The target is a bacterial LysM domain-containing protein.

Target sequence: MTDNTQFGIYLNSQQGLVVRITSTYWIPESPEWIYVTAESNATLVEIRQIAKRNSLVDDPDAITWGRIPMKDEDKDT

Starting antibody Fv, with heavy (HC) and light (LC) chains each numbered sequentially: VH: QVQLQQSGAELVRPGTSVKVSCKASGYTFTRSRIEWIKQRPGQGLEWIGVIYPSSGETNYNEKFRVKATLTADKSSSTAYMQLSSLTSDDSAVYFCARGTNFYWGQGTLVTVSA VL: DIVMTQAAPSVPVTPGESVSISCRSSKSLSDNPYIQSLFWFLQRPGQSPQVLIYRASFRHSGVPDRFSGSGSGTAFTLRISRVEAEDVGVYYCMQALDGTWTFGSGTRLEIK

Modelled complex:
Amino acid sequence: MTDNTQFGIYLNSQQGLVVRITSTYWIPESPEWIYVTAESNATLVEIRQIAKRNSLVDDPDAITWGRIPMKDEDKDT
Amino acid sequence: QVQLQQSGAELVRPGTSVKVSCKASGYTFTRSRIEWIKQRPGQGLEWIGVIYPSSGETNYNEKFRVKATLTADKSSSTAYMQLSSLTSDDSAVYFCARGTNFYWGQGTLVTVSA
Amino acid sequence: DIVMTQAAPSVPVTPGESVSISCRSSKSLSDNPYIQSLFWFLQRPGQSPQVLIYRASFRHSGVPDRFSGSGSGTAFTLRISRVEAEDVGVYYCMQALDGTWTFGSGTRLEIK
């Protein structure tokens, strides 16, 4: 698990959104997605502190949870 | 388009002070920090310090804590660096840079001449 | 305080050859094992520095893929394959942990 970057918290540096990845259903692949931690229970406070310390985004305090794509629901987008 | 436009070259005498400006455009000034960097002729880069424009908080390289004072004016989207008690060792190009995306200003030459 | 060391002050190169530039930190730049707070800049003659590499290994937009960064912890390398005349300048590594910046001393790339 520690050598595998599939599961944990990913941050989209362009949008300031984080997602929690706990399965192989969808894995962020964009260069803009930064693997932040394997600790799936990390809080927004902890994630924002990591982003601030490492200069990962312009506004760490605006980081919030994003949504994983949902395959089972057909949504008009 | 992110831009940092610095004030023009300065020719000043030892023992005086100088204030360099760094005007930001193309992004929200209060949402990113501004770094200041010194480069003497033919020399490497030295970090002076950082200012967070939203709060006015600063953090300085210990070497520059007495020499440099960083301020920001939110209404004009401009960061300032004041250098005090100038000596010939202060002759350098000074850069401002946006810390999160590493956009650099064009630099301001300060020449301290007796 | 973190000390950043670039052991080679200059490297002469023939166009078309490859070169590696090393950078070491006195302290680990990993906030955690997944993030390296190490950056590479190029300063061409008469210009401001420009960022090449983020977080040890991620190229800035528009940087050719012949530039690559690697390393973790305390030891980092910038590799430039098929060097071109436009690559001439001084290469700096920099750490950005905890809201402070520390530059390496720079490595000048010169055409023979």
């Amino acid at each position: 698990m520690t050598d595998n970057t599939q599961f944990g918290i990913y941050l989209n540096s362009q949008q300031g959104l984080v997602v929690r990845i706990t399965s192989t259903y969808w894995i962020p692949e964009s260069p803009e997605w930064i693997y932040v931690t394997a600790e799936s229970n990390a809080t927004l406070v902890e994630i924002r502190q990591i982003a601030k310390r490492n200069s990962l985004v312009d506004d760490p305090d605006a980081i919030t949870w994003g949504r994983i794509p949902m395959k089972d629901e057909d949504k008009d987008t | 388009q992110v831009q940092l436009q610095q004030s023009g070259a300065e020719l000043v005498r030892p023992g005086t002070s100088v204030k360099v400006s760094c005007k930001a455009s193309g992004y929200t000034f209060t949402r990113s920090r501004i770094e200041w960097i010194k480069q003497r002729p033919g020399q490497g880069l030295e970090w002076i310090g950082v200012i967070y424009p939203s709060s006015g908080e600063t953090n300085y390289n210990e070497k520059f804590r007495v020499k440099a004072t960083l301020t920001a004016d939110k209404s004009s989207s401009t960061a300032y660096m004041q250098l005090s008690s100038l000596t010939s060792d202060d002759s350098a190009v000074y850069f401002c840079a946006r810390g999160t995306n590493f956009y650099w200003g064009q630099g301001t030459l300060v020449t301290v001449s007796a | 305080d973190i000390v950043m060391t670039q052991a080679a002050p200059s490297v002469p190169v023939t166009p078309g050859e490859s070169v590696s530039i090393s950078c070491r930190s006195s302290k680990s730049l990993s906030d955690n094992p997944y993030i390296q707070s190490l950056f590479w800049f190029l300063q061409r003659p008469g210009q401001s520095p420009q960022v090449l590499i983020y977080r040890a290994s991620f190229r800035h937009s528009g940087v050719p893929d012949r530039f690559s960064g690697s390393g973790s912890g305390t030891a980092f390398t910038l590799r430039i394959s098929r060097v071109e005349a436009e690559d001439v300048g001084v290469y700096y590594c920099m750490q950005a942990l905890d809201g402070t910046w520390t530059f390496g001393s720079g490595t000048r790339l010169e055409i023979k």

All structures are computed rather than measured, as is every judgment of whether a mutation improves, impairs or maintains binding.

## Mutant 1

LC Y34 rests against target strand residues Y35 and T37, and LC S37 hydrogen-bonds to target N54. What do LC Y34->L and S37->L do?

They are predicted to weaken binding, so the starting design stays. No reliable pose emerges. Leucine offers neither a flat ring nor a hydroxyl, and either loss could matter.

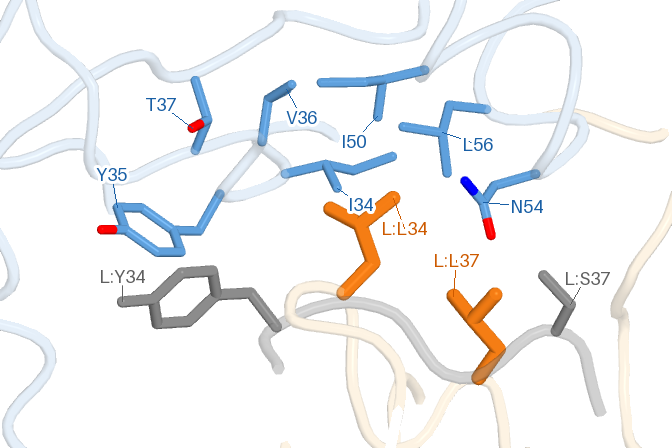
LC Y34->L and S37->L near target Y35, T37 and N54, with old side chains gray, new ones orange and target residues blue. Throughout, dashed lines are the polar contacts of just the one model drawn; a bond that most other predictions lack is treated as absent in the text.

## Mutant 2

HC S32 and R33 graze target D58 and S55, respectively. LC D31 salt-bridges target R53, and LC R55 contacts target I34. How do HC S32->R and R33->W fare with LC D31->H and R55->V?

Predicted affinity is much lower, and the mutant is dropped. Its placement is uncertain, but losing the negative charge facing target R53 may contribute.

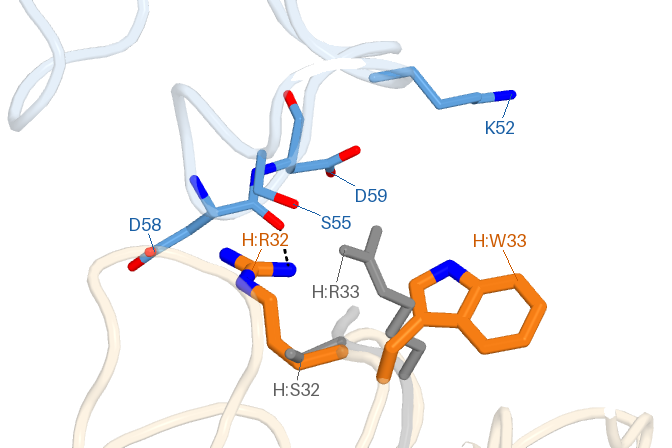
HC S32->R and R33->W near target S55 and D58.

## Mutant 3

HC R31 and N101 brush target D58, LC S37 bonds to target N54, and LC A96 skims target R53 and S55. What follows from HC R31->G and N101->L with LC S37->G and A96->P?

The set is predicted to be very harmful and is discarded. No dependable pose results. Glycine removes the serine's hydroxyl, and both glycine and proline may disturb loop shape.

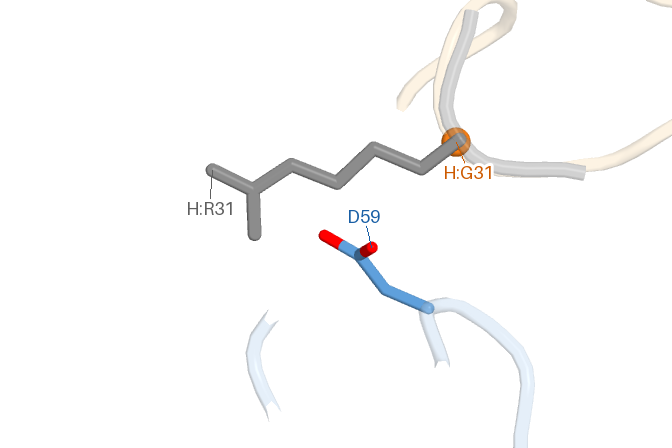
HC R31->G near target D59, overlaid on the earlier pose.

## Mutant 4

HC R31 lightly touches target D58 and D59, while HC G99 has no steady partner. LC Y34 lies on the target strand, and LC D98 holds target R53 through backbone and charge. What about HC R31->A and G99->D with LC Y34->D and D98->G?

Predicted affinity falls sharply, so none is kept. The geometry is unresolved, though making the heavy chain more negative near two target aspartates could be unfavorable.

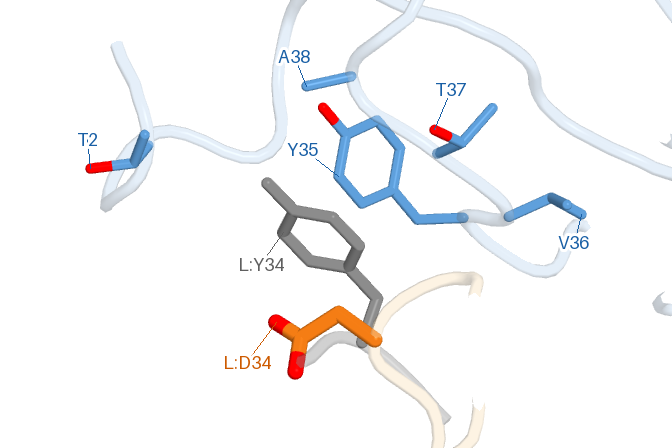
LC Y34->D near target Y35 and T37, overlaid on the earlier pose.

## Mutant 5

HC T100 sits against target loop residues V57 and D58, hydrogen-bonding to the latter. LC Y34 covers target Y35 and T37. How do HC T100->R and LC Y34->E affect binding?

They are predicted to weaken it greatly and are rejected. No trustworthy pose is found. Arginine could pair with an aspartate but may be too long here, and glutamate poorly mimics an aromatic ring.

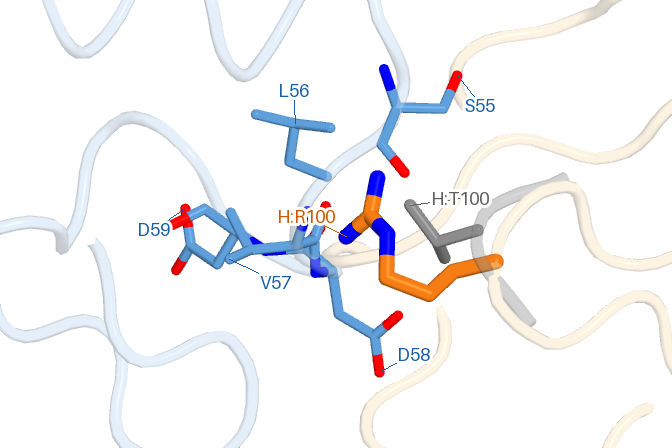
HC T100->R near target V57 and D58, overlaid on the earlier pose.

## Mutant 6

HC R33 skims target S55. LC Y34 meets the target strand, LC I35 nestles against target N54 and L56, and LC D98 pairs with target R53. What comes of HC R33->K with LC Y34->R, I35->V and D98->A?

Much weaker binding is predicted, and the starting design stands. With the pose in doubt, reduced packing by the neighboring LC 34 and 35 is only one possible cause.

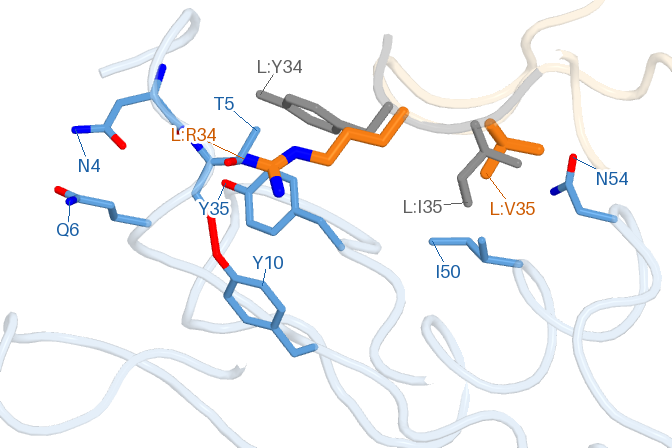
LC Y34->R and I35->V near target Y35 and N54, overlaid on the earlier pose.

## Mutant 7

LC Y34 contacts target Y35 and T37, and LC I35 contacts target N54 and L56. What happens with just LC Y34->M and I35->Q?

This pair is predicted to be very harmful and is set aside. It yields no clear pose. Two flexible side chains, one polar, probably supply a less well-shaped surface than tyrosine and isoleucine.

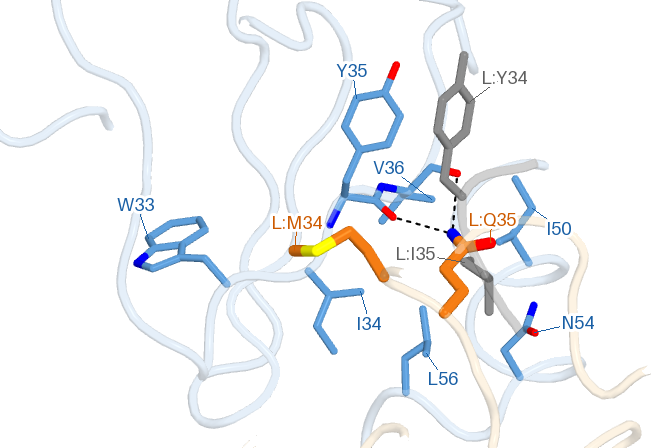
LC Y34->M and I35->Q near target Y35, N54 and L56.

## Mutant 8

HC T100 lies against target V57 and D58, and HC N101 just reaches that aspartate. What is the effect of HC T100->K and N101->H?

Predicted affinity drops steeply, so both are abandoned. The complex cannot be placed reliably. As with arginine, a long charged residue may fit badly at HC 100 despite the nearby acid.

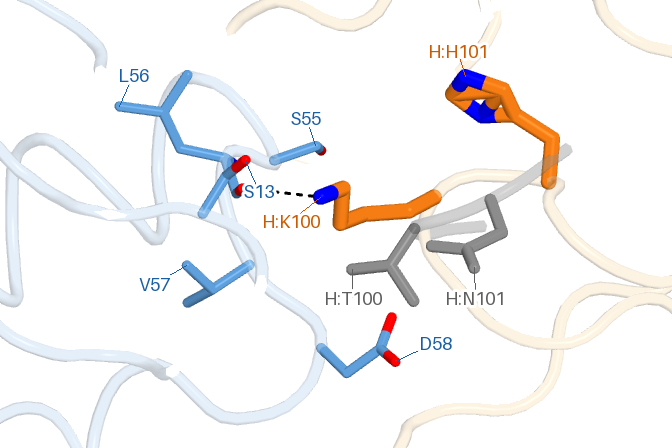
HC T100->K and N101->H near target V57 and D58.

## Mutant 9

HC R33 makes slight contact with target S55, and LC D31 forms a salt bridge with target R53. How do HC R33->Y and LC D31->Y perform?

They are predicted to weaken binding and are not retained. No firm pose is available, but tyrosine cannot replace the aspartate's charge pairing.

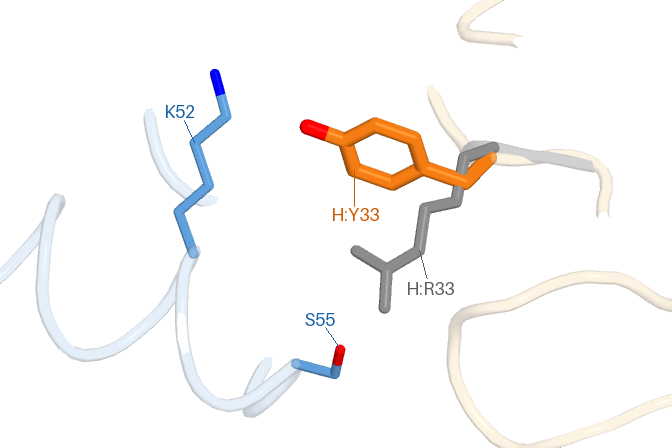
HC R33->Y near target K52 and S55, overlaid on the earlier pose.

## Mutant 10

HC R31 grazes target D58 and D59, and LC L97 grazes target R53 and N54. What do HC R31->N and LC L97->A bring?

Predicted affinity is higher, and this becomes the best design so far. Both new residues remain peripheral. Elsewhere, HC R33 settles against target S55 and HC Y52 against target P60, while HC E57 approaches the like-charged target D61. LC Y34 loses target T37, and LC D98 loses its bonds to target R53. Smaller side chains may let the loops resettle, but these mixed changes do not clearly explain the gain.

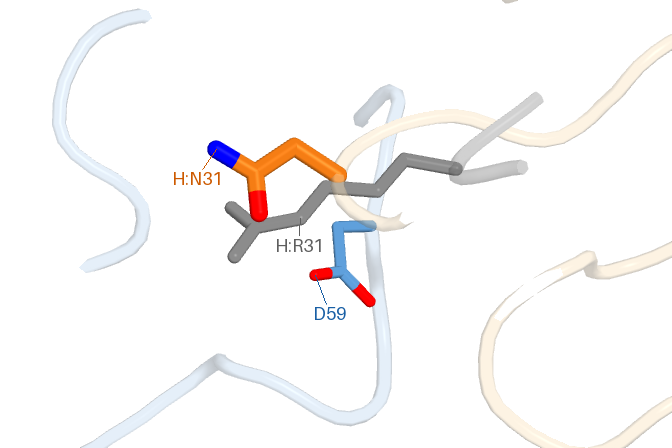
HC R31->N near target D59.

## Mutant 11

HC R33 now contacts target S55 and shares a backbone hydrogen bond with target D58. HC N101 has no steady partner, and LC A97 and D98 skim target R53. What about HC R33->Y and N101->Y with LC A97->Q and D98->Q?

The combination is predicted to be very harmful, so mutant 10 stays. The pose is uncertain, though the added bulk could crowd the loops.

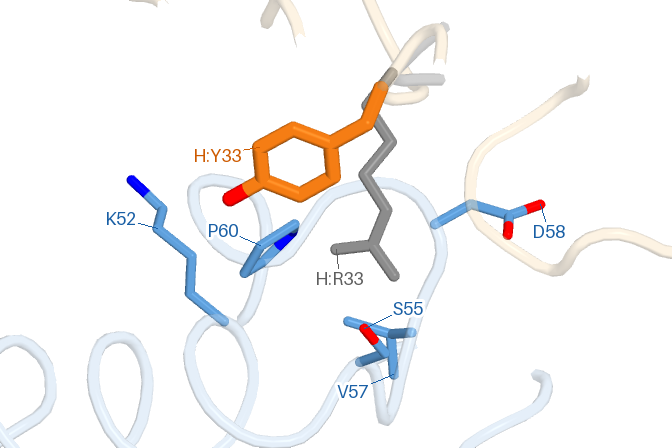
HC R33->Y near target S55 and D58, overlaid on the earlier pose.

## Mutant 12

HC S54 has no lasting target contact. HC T100 touches target V57 and hydrogen-bonds to target D58 through side chain and backbone. What results from HC S54->R and T100->V?

They are predicted to strengthen binding greatly, making this the best design so far. HC R54 forms a salt bridge with target D59. HC V100 keeps the backbone bond and packs along target S55, L56 and V57. LC Y34 regains target T37 and LC F58 meets target S30, while HC R33 stops packing against target S55.

Arginine's reach probably suits the acidic loop, and valine keeps threonine's shape while better matching nonpolar neighbors. Their separate contributions are unknown.

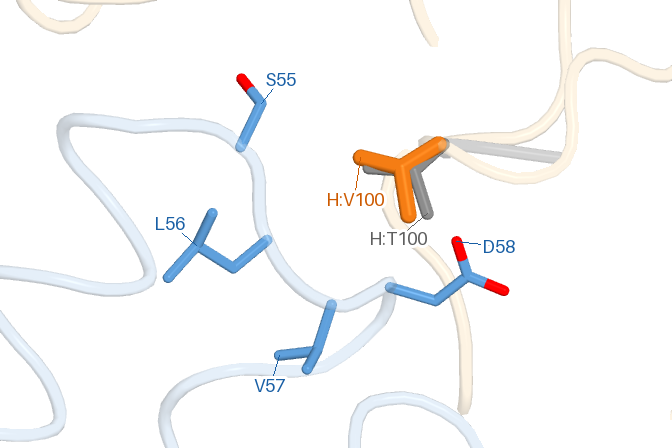
HC T100->V near target S55, L56, V57 and D58.

## Mutant 13

HC Y52 leans on target K52 and P60, and HC R54 pairs with target D59. How do HC Y52->M and R54->H compare?

Predicted affinity is far lower, and mutant 12 remains. No convincing pose appears. Methionine lacks a ring to lay against proline, and the shorter, mostly neutral histidine probably cannot sustain the salt bridge.

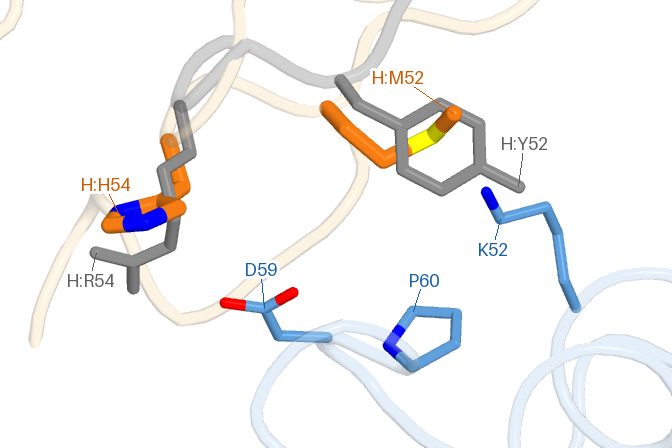
HC Y52->M and R54->H near target K52, D59 and P60.

## Mutant 14

HC Y52 rests on target K52 and P60. LC S37 hydrogen-bonds to both side chain and backbone of target N54. What do HC Y52->K and LC S37->N do?

Binding is predicted to weaken markedly, so neither is kept. The pose shifts: the new lysine contacts target D58, and LC N37 still bonds to target N54 but no longer to its backbone. HC E57 loses a salt bridge to target K52. New contacts by HC R33 and V100 apparently fail to compensate.

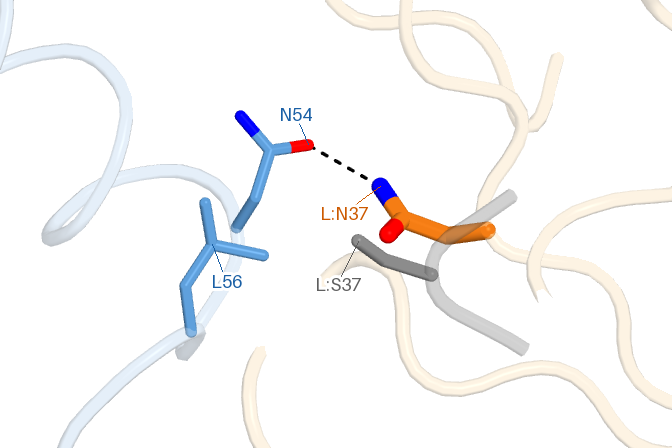
LC S37->N near target N54 and L56.

## Mutant 15

HC V100 fits along target S55 to V57, and LC A96 lightly touches target R53 to S55. What happens with HC V100->L and LC A96->L?

They are predicted to be very harmful and are dropped. The pose is unresolved, but both enlarge side chains facing the same target stretch, suggesting that size matters as well as hydrophobicity.

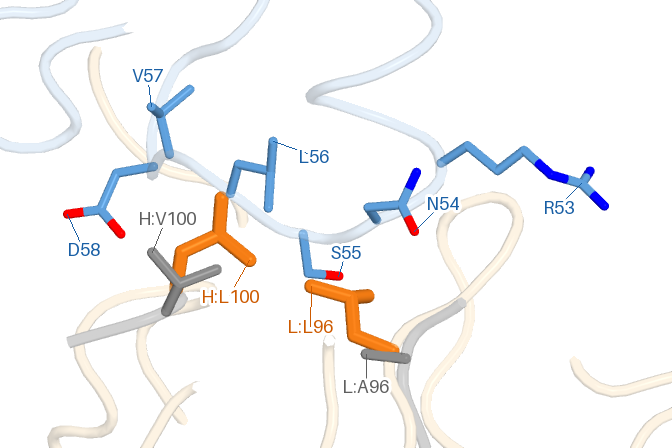
HC V100->L and LC A96->L near target R53 to D58, overlaid on the earlier pose.

## Mutant 16

HC V100 contacts the target's S55 loop and LC Y34 its strand. LC F58 lies on target S30 and P31, and the LC A97 backbone bonds to target R53. What about HC V100->F with LC Y34->W, F58->W and A97->L?

Predicted affinity is much lower, leaving mutant 12 in place. No secure pose is obtained. Every replacement is larger, so crowding is plausible.

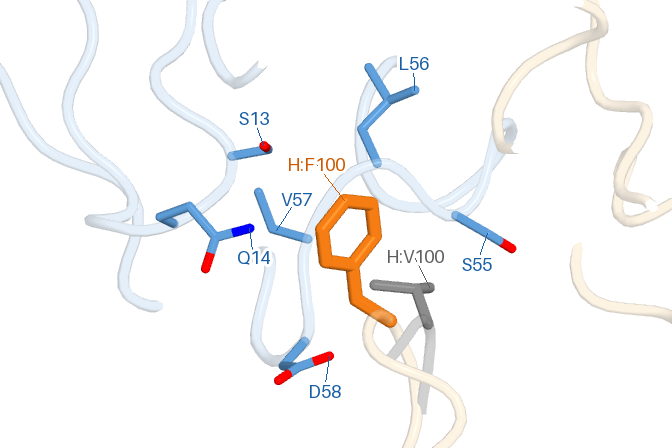
HC V100->F near target S55 to D58.

## Mutant 17

HC S32 presses against target D58, and LC F58 against target S30 and P31. How do HC S32->W and LC F58->K fare?

A large loss of affinity is predicted, and both are rejected. Placement is unclear. Tryptophan may overfill the serine's space, while lysine gives up the ring against proline.

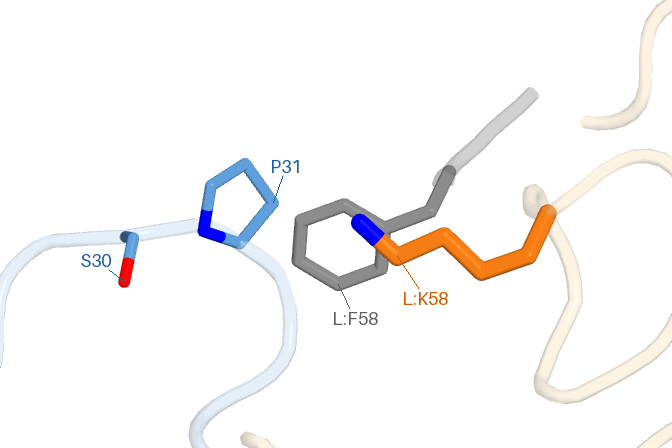
LC F58->K near target S30 and P31.

## Mutant 18

HC I34 and P53 have no steady target contacts, HC R98 salt-bridges target D58, and framework residue LC Y54 brushes target P31. What follows from HC I34->V, P53->T and R98->Y with LC Y54->T?

They are predicted to be helpful, and all are kept. None of the new residues steadily touches the target, so the salt bridge is gone. HC R33 regains packing on target S55, and HC N101 hydrogen-bonds to target Q14. Lost are the HC S32 contact and HC R33 backbone bond with target D58, and the HC Y52 contact with target K52. The contacts do not explain the gain, which may reflect indirect loop adjustments.

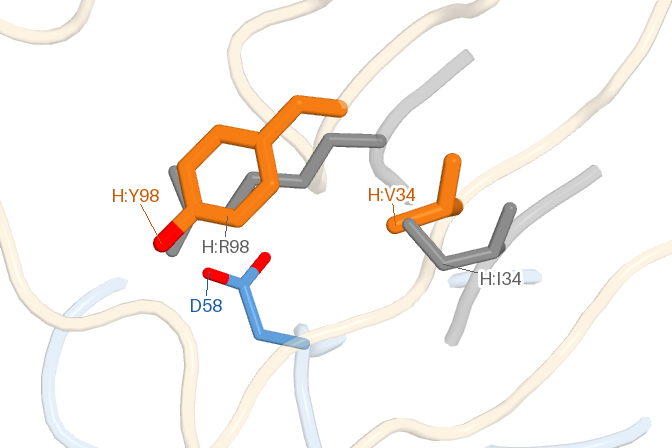
HC R98->Y and I34->V, shown with target D58.

## What the predictions favor

Mutant 18 is the best overall, with much higher predicted affinity than the start and a confidently modelled interface. It carries HC R31->N, I34->V, P53->T, S54->R, R98->Y and T100->V, plus LC Y54->T and L97->A.

Final sequence: VH: QVQLQQSGAELVRPGTSVKVSCKASGYTFTNSRVEWIKQRPGQGLEWIGVIYTRSGETNYNEKFRVKATLTADKSSSTAYMQLSSLTSDDSAVYFCAYGVNFYWGQGTLVTVSA VL: DIVMTQAAPSVPVTPGESVSISCRSSKSLSDNPYIQSLFWFLQRPGQSPQVLITRASFRHSGVPDRFSGSGSGTAFTLRISRVEAEDVGVYYCMQAADGTWTFGSGTRLEIK

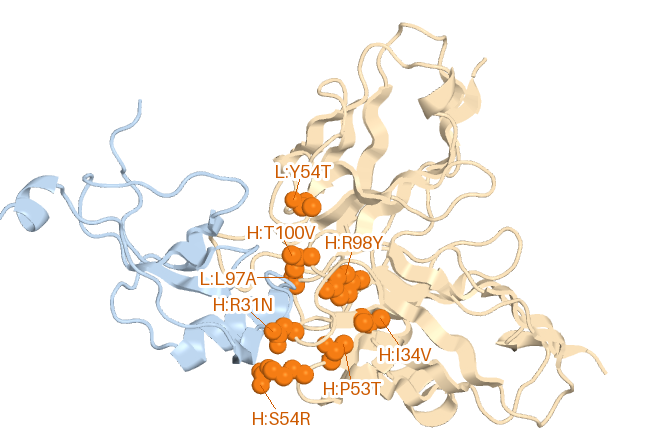
The final complex, with target pale blue, binder pale orange and side chains that differ from the start as orange spheres.

Because mutations always came in groups, preferences at single positions are inferences. The predictions favor a compact, nonpolar valine at HC 100 against target L56 to D58, and complementary charges around it: HC R54 for target D59, HC E57 for target K52 and LC D31 for target R53. Salt bridges from HC 98 and LC 98 appear dispensable.

They also favor keeping rings at HC 52, LC 34 and LC 58, against target P60, Y35 and P31, respectively. A nonpolar LC I35 suits target I34 and L56, a small polar LC S37 suits target N54, and HC R33 supplies a hydrogen bond to target S55.

Avoid bulky or long charged residues at HC 100, enlarging HC 32, LC 96 or LC 97, and replacing LC Y34. Every mutant containing such a change has lower predicted affinity.